# Shaping a nanobody against a hexapeptide repeat protein

The target, a bacterial transferase hexapeptide repeat protein: MTIGKGSAMAPNTSLRNGERISIGDNCHIGERCSLWAGESNGKISIGDFVSLAPNVFITASDYQFKKGLNFRQQAKRDRDVTIGNDVWIGTNVTITAGVTIGDGCIIAAGAVVTKDLSPNSIAGGVPAKKIKERV

The starting binder, a 120-residue nanobody: QVQLQESGGGLVQAGGSLRLSCAASGSISSLSYLGWYRQAPGKQRELVAAIAEYDFTRYANSVKGRFTISRDNAANTVYLQMNSLKPEDTAVYYCNVVNFLSATEADEYWGQGTQVTVSS

This is the structural model for those sequences.
């Protein structure tokens, strides 16, 4: 895992496949956050000035479910999660594989982000949707 | 509708202190994101400090240990205490509020800005 200047990670964080996790400068990773990169692919890339409030869960890996196979026979699908610069991520937010969060986003507590958020989005809900664009 | 009014800017000698205030004219939920941003000539606007739910705070690396963000919920006011000021801190400082009304409803407000000038 790479972590930039001025960044801090609270204790009790859960990291998986840390070689595929990068964190930029001046970030803050709150208590009990989980950053679960993929086993072969699926990077987690976090830019500069990103704050994760407590209990944020980010995964760059999930199982694919094909007809006629049990879960042990399913290939994992690893997809990159990319978070830009100047992003605020509220408490208990979940971010799933393949999501890109653009620069300047503010994500409400408890949101479940399953699709990309364009830059400067204020977003919330389950599933998360853009509420308003920042000015 | 919320209006933001910054105050406390001005001219100060290097090493000095200023306290910026941002007063909101309406109700701000406890889940709101409140931030101070600054913009120097020819530069992009940058986050200086933010305070969010449960008084969780964040600071730009360049101001850690010198600046302190706080808020008074009863007065609907956010403060930025700026100590040990440097000429590099010279900028227009903007107050920003993202007011979360529900899981799916939010409003954003920006102040007009207050100039901070730090002379050497």
């Amino acid at each position: 895992m790479t972590i930039g200047k001025g960044s801090a990670m609270a204790p009790n964080t859960s990291l998986r496949n840390g070689e595929r996790i990068s964190i930029g400068d001046n970030c803050h990773i709150g208590e009990r956050c989980s950053l679960w990169a993929g086993e072969s692919n699926g990077k987690i890339s976090i830019g500069d000035f990103v704050s994760l409030a407590p209990n944020v869960f980010i995964t760059a890996s999930d199982y694919q479910f094909k007809k006629g196979l049990n879960f042990r026979q399913q290939a994992k699908r690893d997809r990159d999660v990319t978070i830009g610069n100047d992003v605020w991520i509220g408490t208990n937010v979940t971010i799933t594989a393949g999501v890109t969060i653009g620069d300047g986003c503010i994500i409400a507590a408890g949101a479940v982000v399953t699709k990309d958020l364009s830059p400067n989005s204020i977003a919330g809900g389950v599933p998360a949707k853009k509420i308003k664009e920042r000015v | 509708q919320v209006q933001l009014q910054e105050s406390g800017g001005g001219l100060v000698q290097a090493g000095g202190s200023l306290r910026l205030s941002c007063a909101a004219s309406g109700s701000i939920s406890s889940l709101s994101y409140l931030g101070w941003y600054r913009q120097a000539p020819g530069k992009q606007r940058e986050l200086v400090a933010a305070i969010a739910e449960y008084d969780f705070t964040r600071y730009a690396n360049s101001v850690k240990g010198r600046f302190t963000i706080s808020r008074d919920n009863a007065a609907n006011t956010v403060y930025l205490q700026m100590n040990s000021l440097k000429p590099e801190d010279t900028a227009v400082y903007y107050c920003n509020v993202v007011n979360f009304l529900s899981a799916t409803e939010a409003d954003e407000y920006w102040g007009q800005g207050t100039q901070v000038t730090v002379s050497s």

The site spans strand residues of the target, including Trp88, Ile122 and Ile131, and loop residues such as His28, Thr91, Ile106 and Arg134. The nanobody meets it with its three variable loops, CDR1 to CDR3, and part of its framework. Numbering is sequential along each chain and follows no antibody scheme.

Every structure here, and every gain, loss or tie, is a computational estimate rather than a measurement. Each candidate makes one or more substitutions in the baseline, the best binder so far, and is compared with it.

## The face around Trp88 and Ile106

The first candidate changes alanine 52 to phenylalanine in CDR2, where the alanine rests against the target's Trp88. The calculation favors it, and it becomes the baseline. Phe52 keeps that contact and also reaches the target's Ile89, Gly90 and Ile106. The binder's Ala50 now meets Trp88, while its Phe56 leaves that residue and its Lys64 loses a backbone hydrogen bond to the target's Gly6. The large ring probably covers greasy surface that a methyl group leaves open.

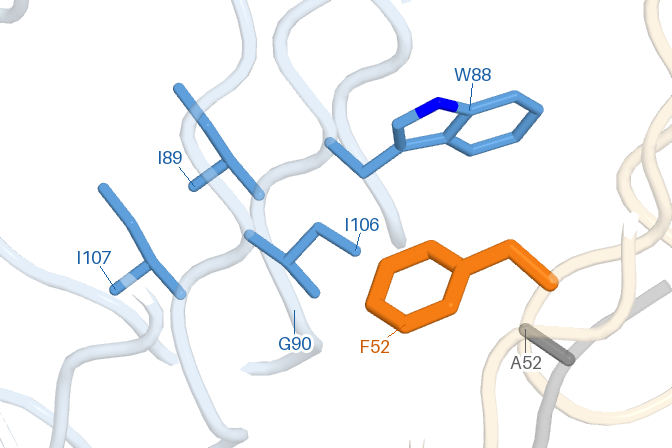
Alanine 52 to phenylalanine near the target's Trp88, Ile89, Gly90 and Ile106, with the old side chain gray, the new one orange and target residues blue. Here and below, any dashes link polar atoms that lie close in one sampled model; the text follows the consensus of the predictions, so the two can differ.

In CDR3, Phe100 lies on the target's Ile106, Ala108 and Ile122. Changing phenylalanine 100 to proline ranks far lower. No reliable bound arrangement emerges, so there are no new contacts to inspect. Proline removes the aromatic ring and constrains the backbone, and either could unsettle the loop.

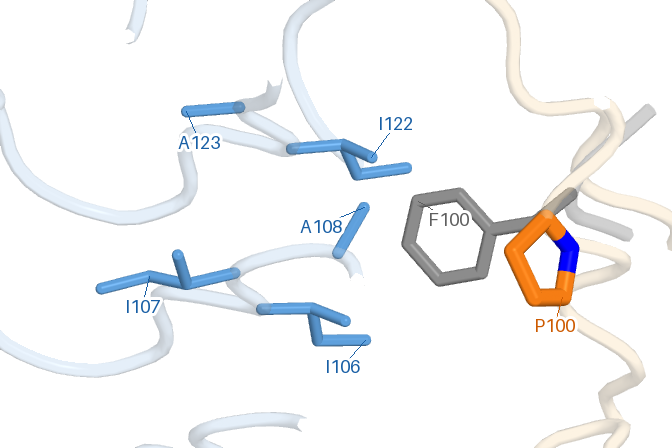
Phenylalanine 100 to proline, with the target's Ile106, Ala108 and Ile122.

Phenylalanine 100 to tyrosine keeps the ring on that same patch and adds a hydroxyl. This is strongly disfavored, again without a dependable model of the complex. One possibility is that the hydroxyl finds neither room nor a hydrogen-bond partner among those nonpolar side chains.

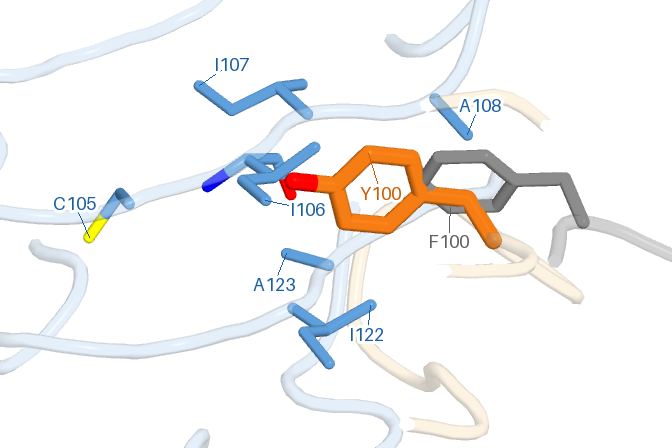
Phenylalanine 100 to tyrosine, laid onto the earlier design's pose, near the target's Ile106, Ala108 and Ile122.

## The polar edges of the site

The binder's Glu108, in CDR3, lies against the target's Arg134, forms a salt bridge with it and hydrogen-bonds to the backbone of Val135. With glutamate 108 to tyrosine, the candidate ranks lower. The ring contacts the target's Ile122, Arg134 and Val135, but both polar links disappear. So do the binder's hydrogen bonds from Arg45 to Val135 and from Asn96 to Arg134, and its salt bridge from Asp107 to Lys132. Extra packing seems a poor exchange for this network.

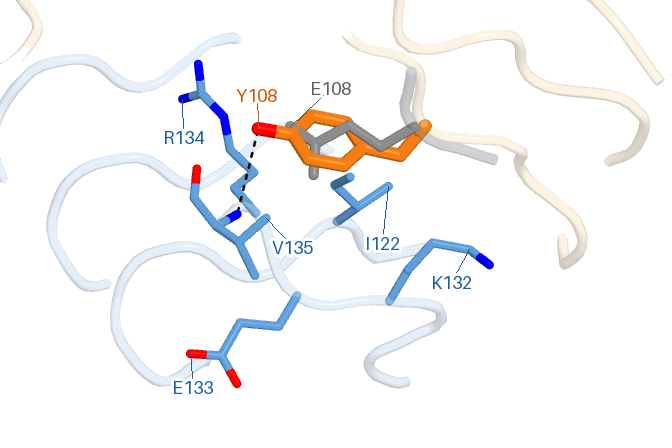
Glutamate 108 to tyrosine beside the target's Ile122, Arg134 and Val135.

At the other edge, Arg58 of CDR2 touches the target's Phe49 and Trp88 and hydrogen-bonds to the Phe49 backbone. The calculation disfavors arginine 58 to glutamate. Glu58 hydrogen-bonds to the target's His28 and Ser51 and still touches Trp88, but lets go of Phe49. Arginine's reach, and its ability to donate a hydrogen bond to a backbone carbonyl, may be worth more than the new bonds.

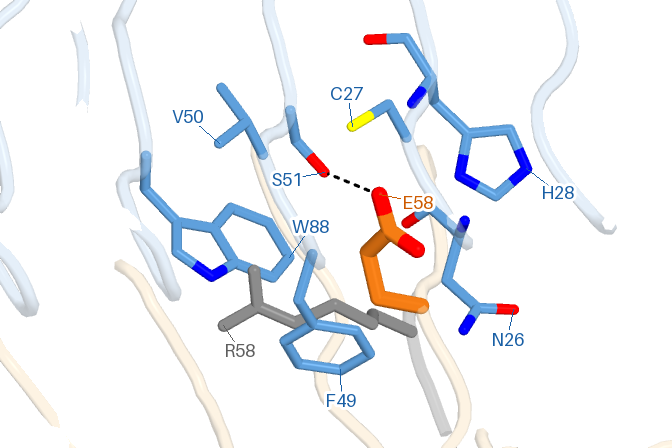
Arginine 58 to glutamate among the target's His28, Phe49, Ser51 and Trp88.

Glutamate 108 to aspartate shortens the binder's partner for Arg134 and Val135 while keeping its charge. It ranks below the baseline. Asp108 retains the Val135 hydrogen bond and touches the target's Ile122 and Arg134, yet the salt bridge is missing. Both replacements at 108 lose that bridge, suggesting that it takes the right length as well as the right charge.

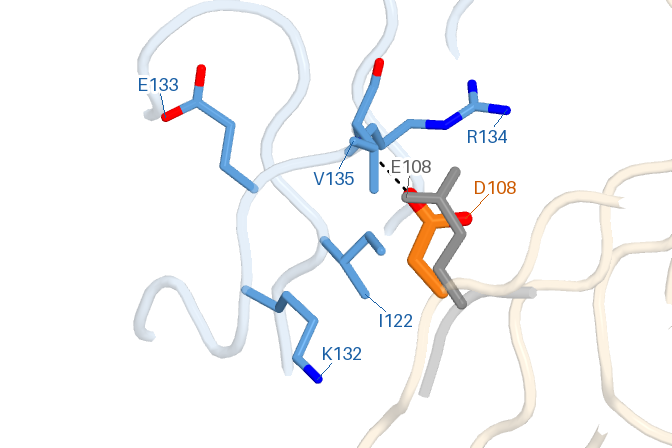
Glutamate 108 to aspartate, with the target's Ile122, Arg134 and Val135.

Thr104 in CDR3 only grazes the target's Gly125 and Ile131. Substituting threonine 104 to leucine is disfavored. Leucine brushes the same residues and Gly124 without settling against them, and the contacts offer no clear explanation for the drop.

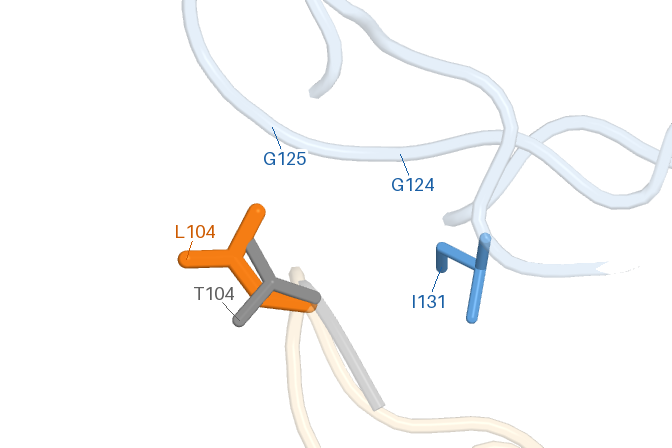
Threonine 104 to leucine near the target's Gly124, Gly125 and Ile131.

The next candidate combines arginine 58 to glutamate, asparagine 96 to glutamine, phenylalanine 100 to leucine and threonine 104 to lysine. In the baseline, Arg58 meets the target's Phe49 and Trp88, Asn96 hydrogen-bonds to Arg134, Phe100 covers the Ile106 patch and Thr104 skims Gly125 and Ile131. The combination ranks much lower and yields no trustworthy complex. Glu58 is already unfavorable alone, but the larger loss cannot be assigned to any one substitution.

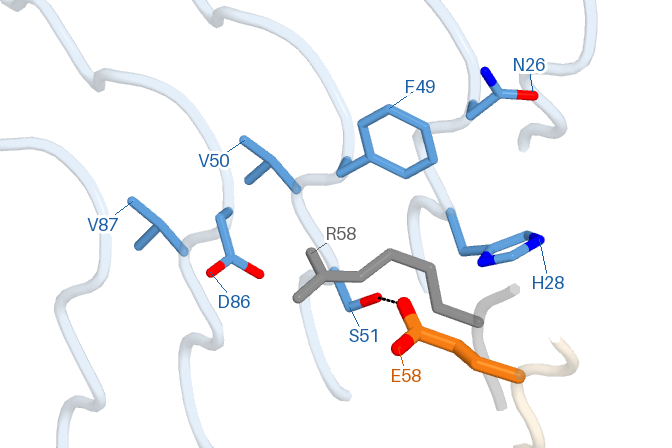
Arginine 58 to glutamate, with the target's Asn26, His28, Phe49 and Ser51.

Aspartate 107 to valine replaces the CDR3 residue that forms a salt bridge with the target's Lys132. The ranking falls. Valine makes only glancing contact with the lysine, although the binder's Glu108 gains contact with Ile122. Losing the charge pair is the likely cost.

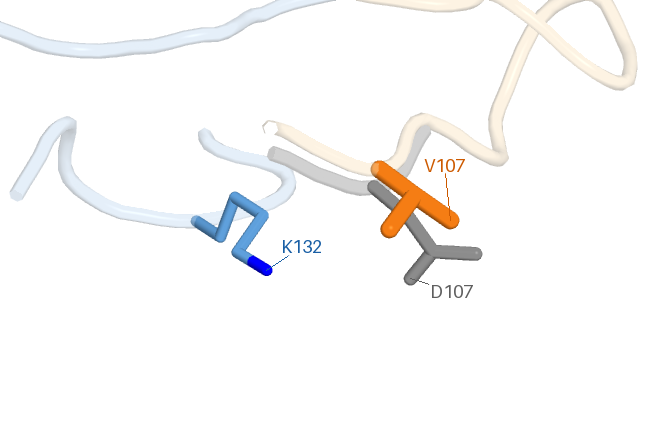
Aspartate 107 to valine next to the target's Lys132.

## The side chains surrounding Trp88

The baseline still differs from the start only by Phe52, which spans the target's Trp88, Ile89, Gly90 and Ile106. Phenylalanine 52 to histidine is disfavored by the calculation. His52 keeps only the Trp88 contact, and the binder's Phe56 loses the target's Ala53 and Pro54. A smaller, more polar ring appears less able to fill this space.

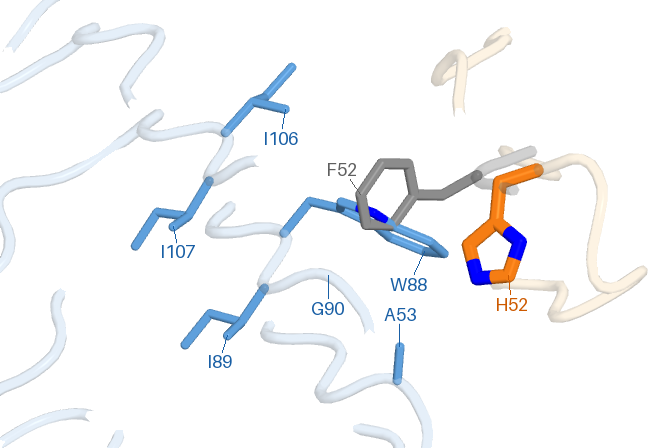
Phenylalanine 52 to histidine by the target's Trp88, Ile89, Gly90 and Ile106.

Another candidate joins phenylalanine 52 to leucine, phenylalanine 56 to tyrosine, threonine 104 to isoleucine and alanine 106 to methionine. Besides Phe52's patch, this involves Phe56, which rests on the target's His28, Ala53 and Pro54, and the two CDR3 residues beside the target's Ile131. It ranks far below the baseline, with no convincing bound pose. Several packing surfaces change together, so the cause remains open.

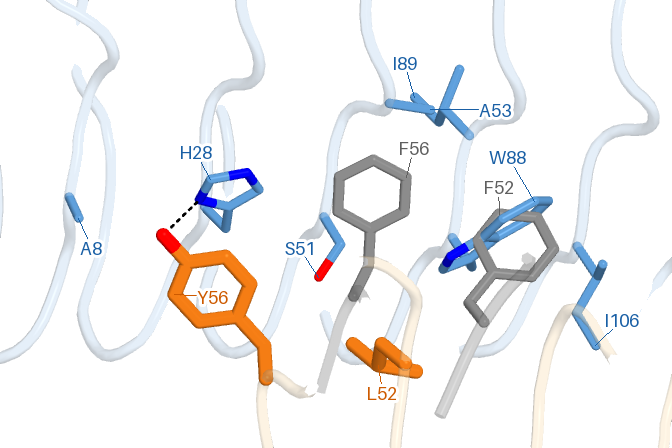
Phenylalanine 52 to leucine and phenylalanine 56 to tyrosine, with the target's His28, Ala53, Trp88 and Ile106.

In CDR1, Tyr33 sits against the target's Trp88 and Ile106. Tyrosine 33 to phenylalanine ranks higher and is carried forward. The ring keeps both contacts. Elsewhere, the binder's Leu47 reaches Trp88, and its Arg58 gains hydrogen bonds to the target's Ser51 and the backbone of Asn26. The old hydroxyl has no evident partner on the target, so removing it may spare the cost of burying a polar group and let the neighbors settle.

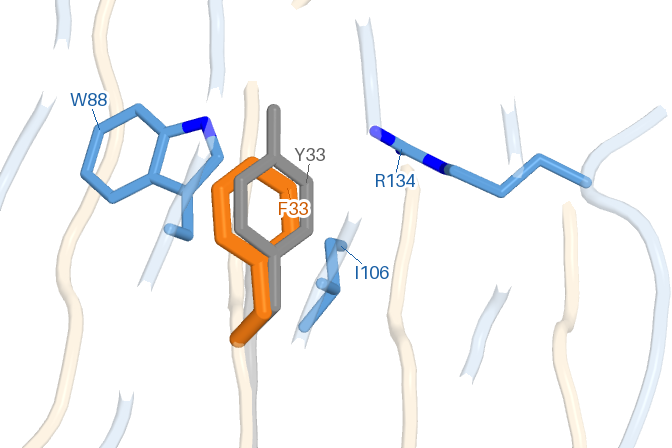
Tyrosine 33 to phenylalanine with the target's Trp88, Ile106 and Arg134.

## The flanks at Thr91, Ile131 and His28

Glu53 in CDR2 lies along the target's Gly90 and Thr91 and hydrogen-bonds to the Thr91 backbone. The calculation strongly disfavors glutamate 53 to arginine. Arg53 hardly reaches Thr91, and the hydrogen bond is gone. The binder's Phe52 also loses Ile89, and its Arg58 trades packing on Phe49 for Ser51. This spot probably needs a hydrogen-bond acceptor, a role arginine's side chain cannot fill.

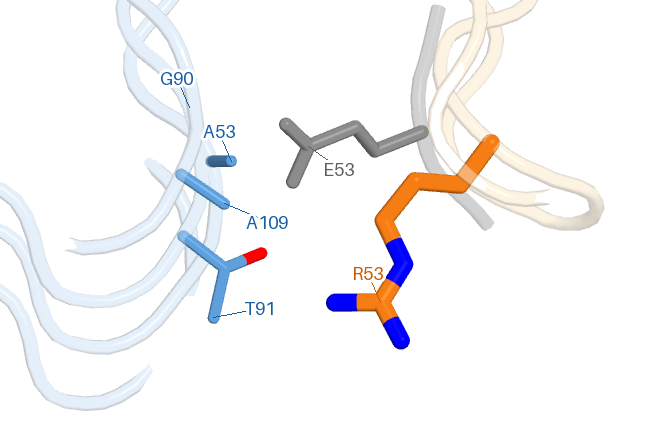
Glutamate 53 to arginine near the target's Gly90 and Thr91.

Next come leucine 31 to arginine, glutamate 53 to aspartate, tyrosine 54 to glycine and glutamate 105 to arginine, all together. Apart from Glu53 with its hold on Thr91, these residues are peripheral: Leu31 skims the target's Ala109, Glu105 skims Ile131 and Tyr54 has no lasting contact. The candidate is favored and becomes the baseline. Asp53 hydrogen-bonds to both the backbone and the side chain of Thr91, and the binder's Phe56 gains the target's Leu52. The new arginines make only faint contact, and Gly54 makes no steady one. The added hydrogen bond is a plausible contributor, but no substitution here is tested alone.

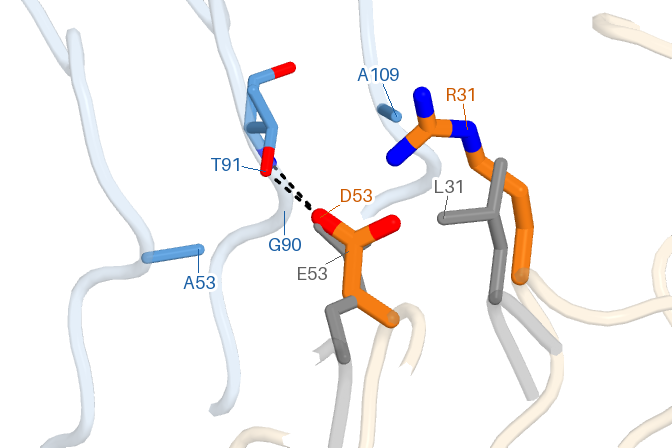
Glutamate 53 to aspartate and leucine 31 to arginine, with the target's Gly90, Thr91 and Ala109.

The binder's Ala106, in CDR3, rests on the target's Ile131. Alanine 106 to valine ranks far lower. Valine actually touches more, adding the target's Ile122 and Lys132, while the binder's Glu108 gains packing on Val135. These contacts do not explain the loss, though a branched side chain might crowd the loop.

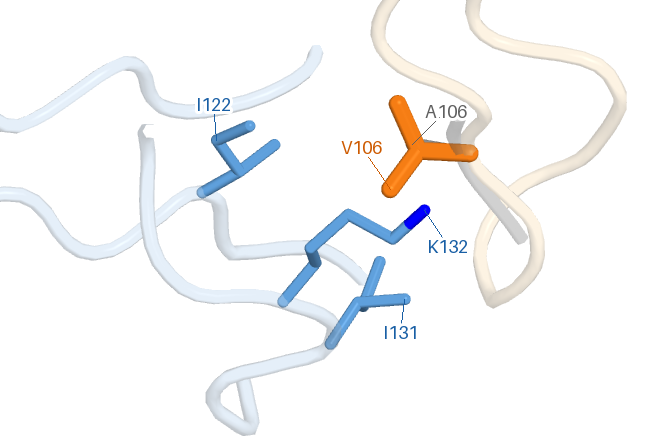
Alanine 106 to valine against the target's Ile122, Ile131 and Lys132.

A further candidate combines phenylalanine 52 to threonine, phenylalanine 56 to glycine, arginine 58 to asparagine and phenylalanine 100 to leucine. The original residues cover much of the target's site, from Asn26 and His28 across Trp88 to Ile106 and Ile122. The set is heavily disfavored. Thr52 touches only Ser51 and Trp88, Gly56 just grazes His28, Asn58 keeps only the Ser51 hydrogen bond, and Leu100 loses Ile122. The binder's Lys64 regains its bond to Gly6. Shrinking so many side chains probably strips away too much packing, though their separate effects are unknown.

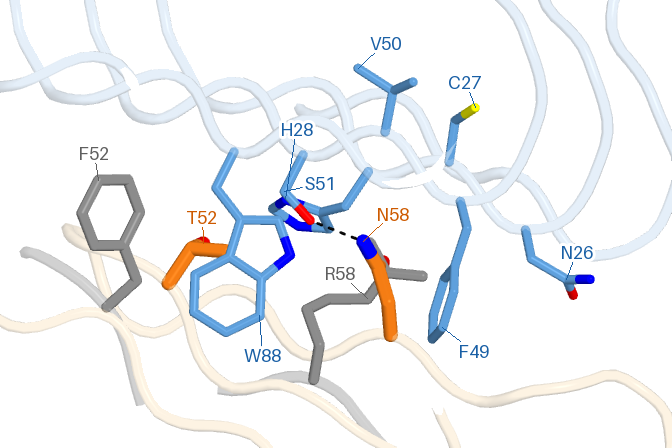
Arginine 58 to asparagine and phenylalanine 52 to threonine, with the target's Asn26, His28, Phe49, Ser51 and Trp88.

## What the target wants across the interface

The best design carries Arg31, Phe33, Phe52, Asp53, Gly54 and Arg105. It ranks far above the start, and its interface is predicted with confidence.

Its sequence: QVQLQESGGGLVQAGGSLRLSCAASGSISSRSFLGWYRQAPGKQRELVAAIFDGDFTRYANSVKGRFTISRDNAANTVYLQMNSLKPEDTAVYYCNVVNFLSATRADEYWGQGTQVTVSS

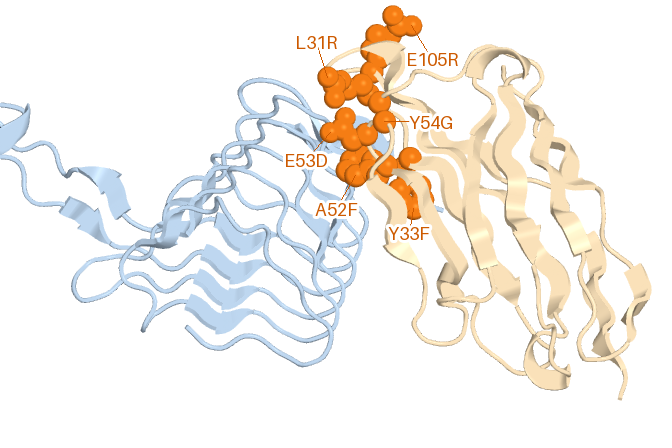
The final complex, with the target pale blue, the binder pale orange and side chains that differ from the start as orange spheres.

The predictions favor a nonpolar, aromatic center, with phenylalanines at binder positions 33, 52 and 100 covering the target's Trp88, Ile106 and Ile122. Val98 adds to this packing and Phe56 extends it toward the target's His28, though neither is varied alone.

Around that center, they favor well-placed polar groups on the binder: an acid at 53 for Thr91, arginine at 58 for Asn26, Phe49 and Ser51, aspartate at 107 for Lys132, and glutamate at 108 for Arg134 and Val135. In the model, the binder's Tyr37 and Asn96 also hydrogen-bond to Arg134, and its Arg45 to the Val135 backbone.

The calculations argue against hydroxyls on the rings at 33 and 100, histidine at 52, proline at 100, charge reversals at 53 and 58, and giving up either CDR3 salt bridge. They also prefer the smaller threonine at 104 and alanine at 106 to the greasier replacements tried, so touching more of this target does not by itself improve predicted binding.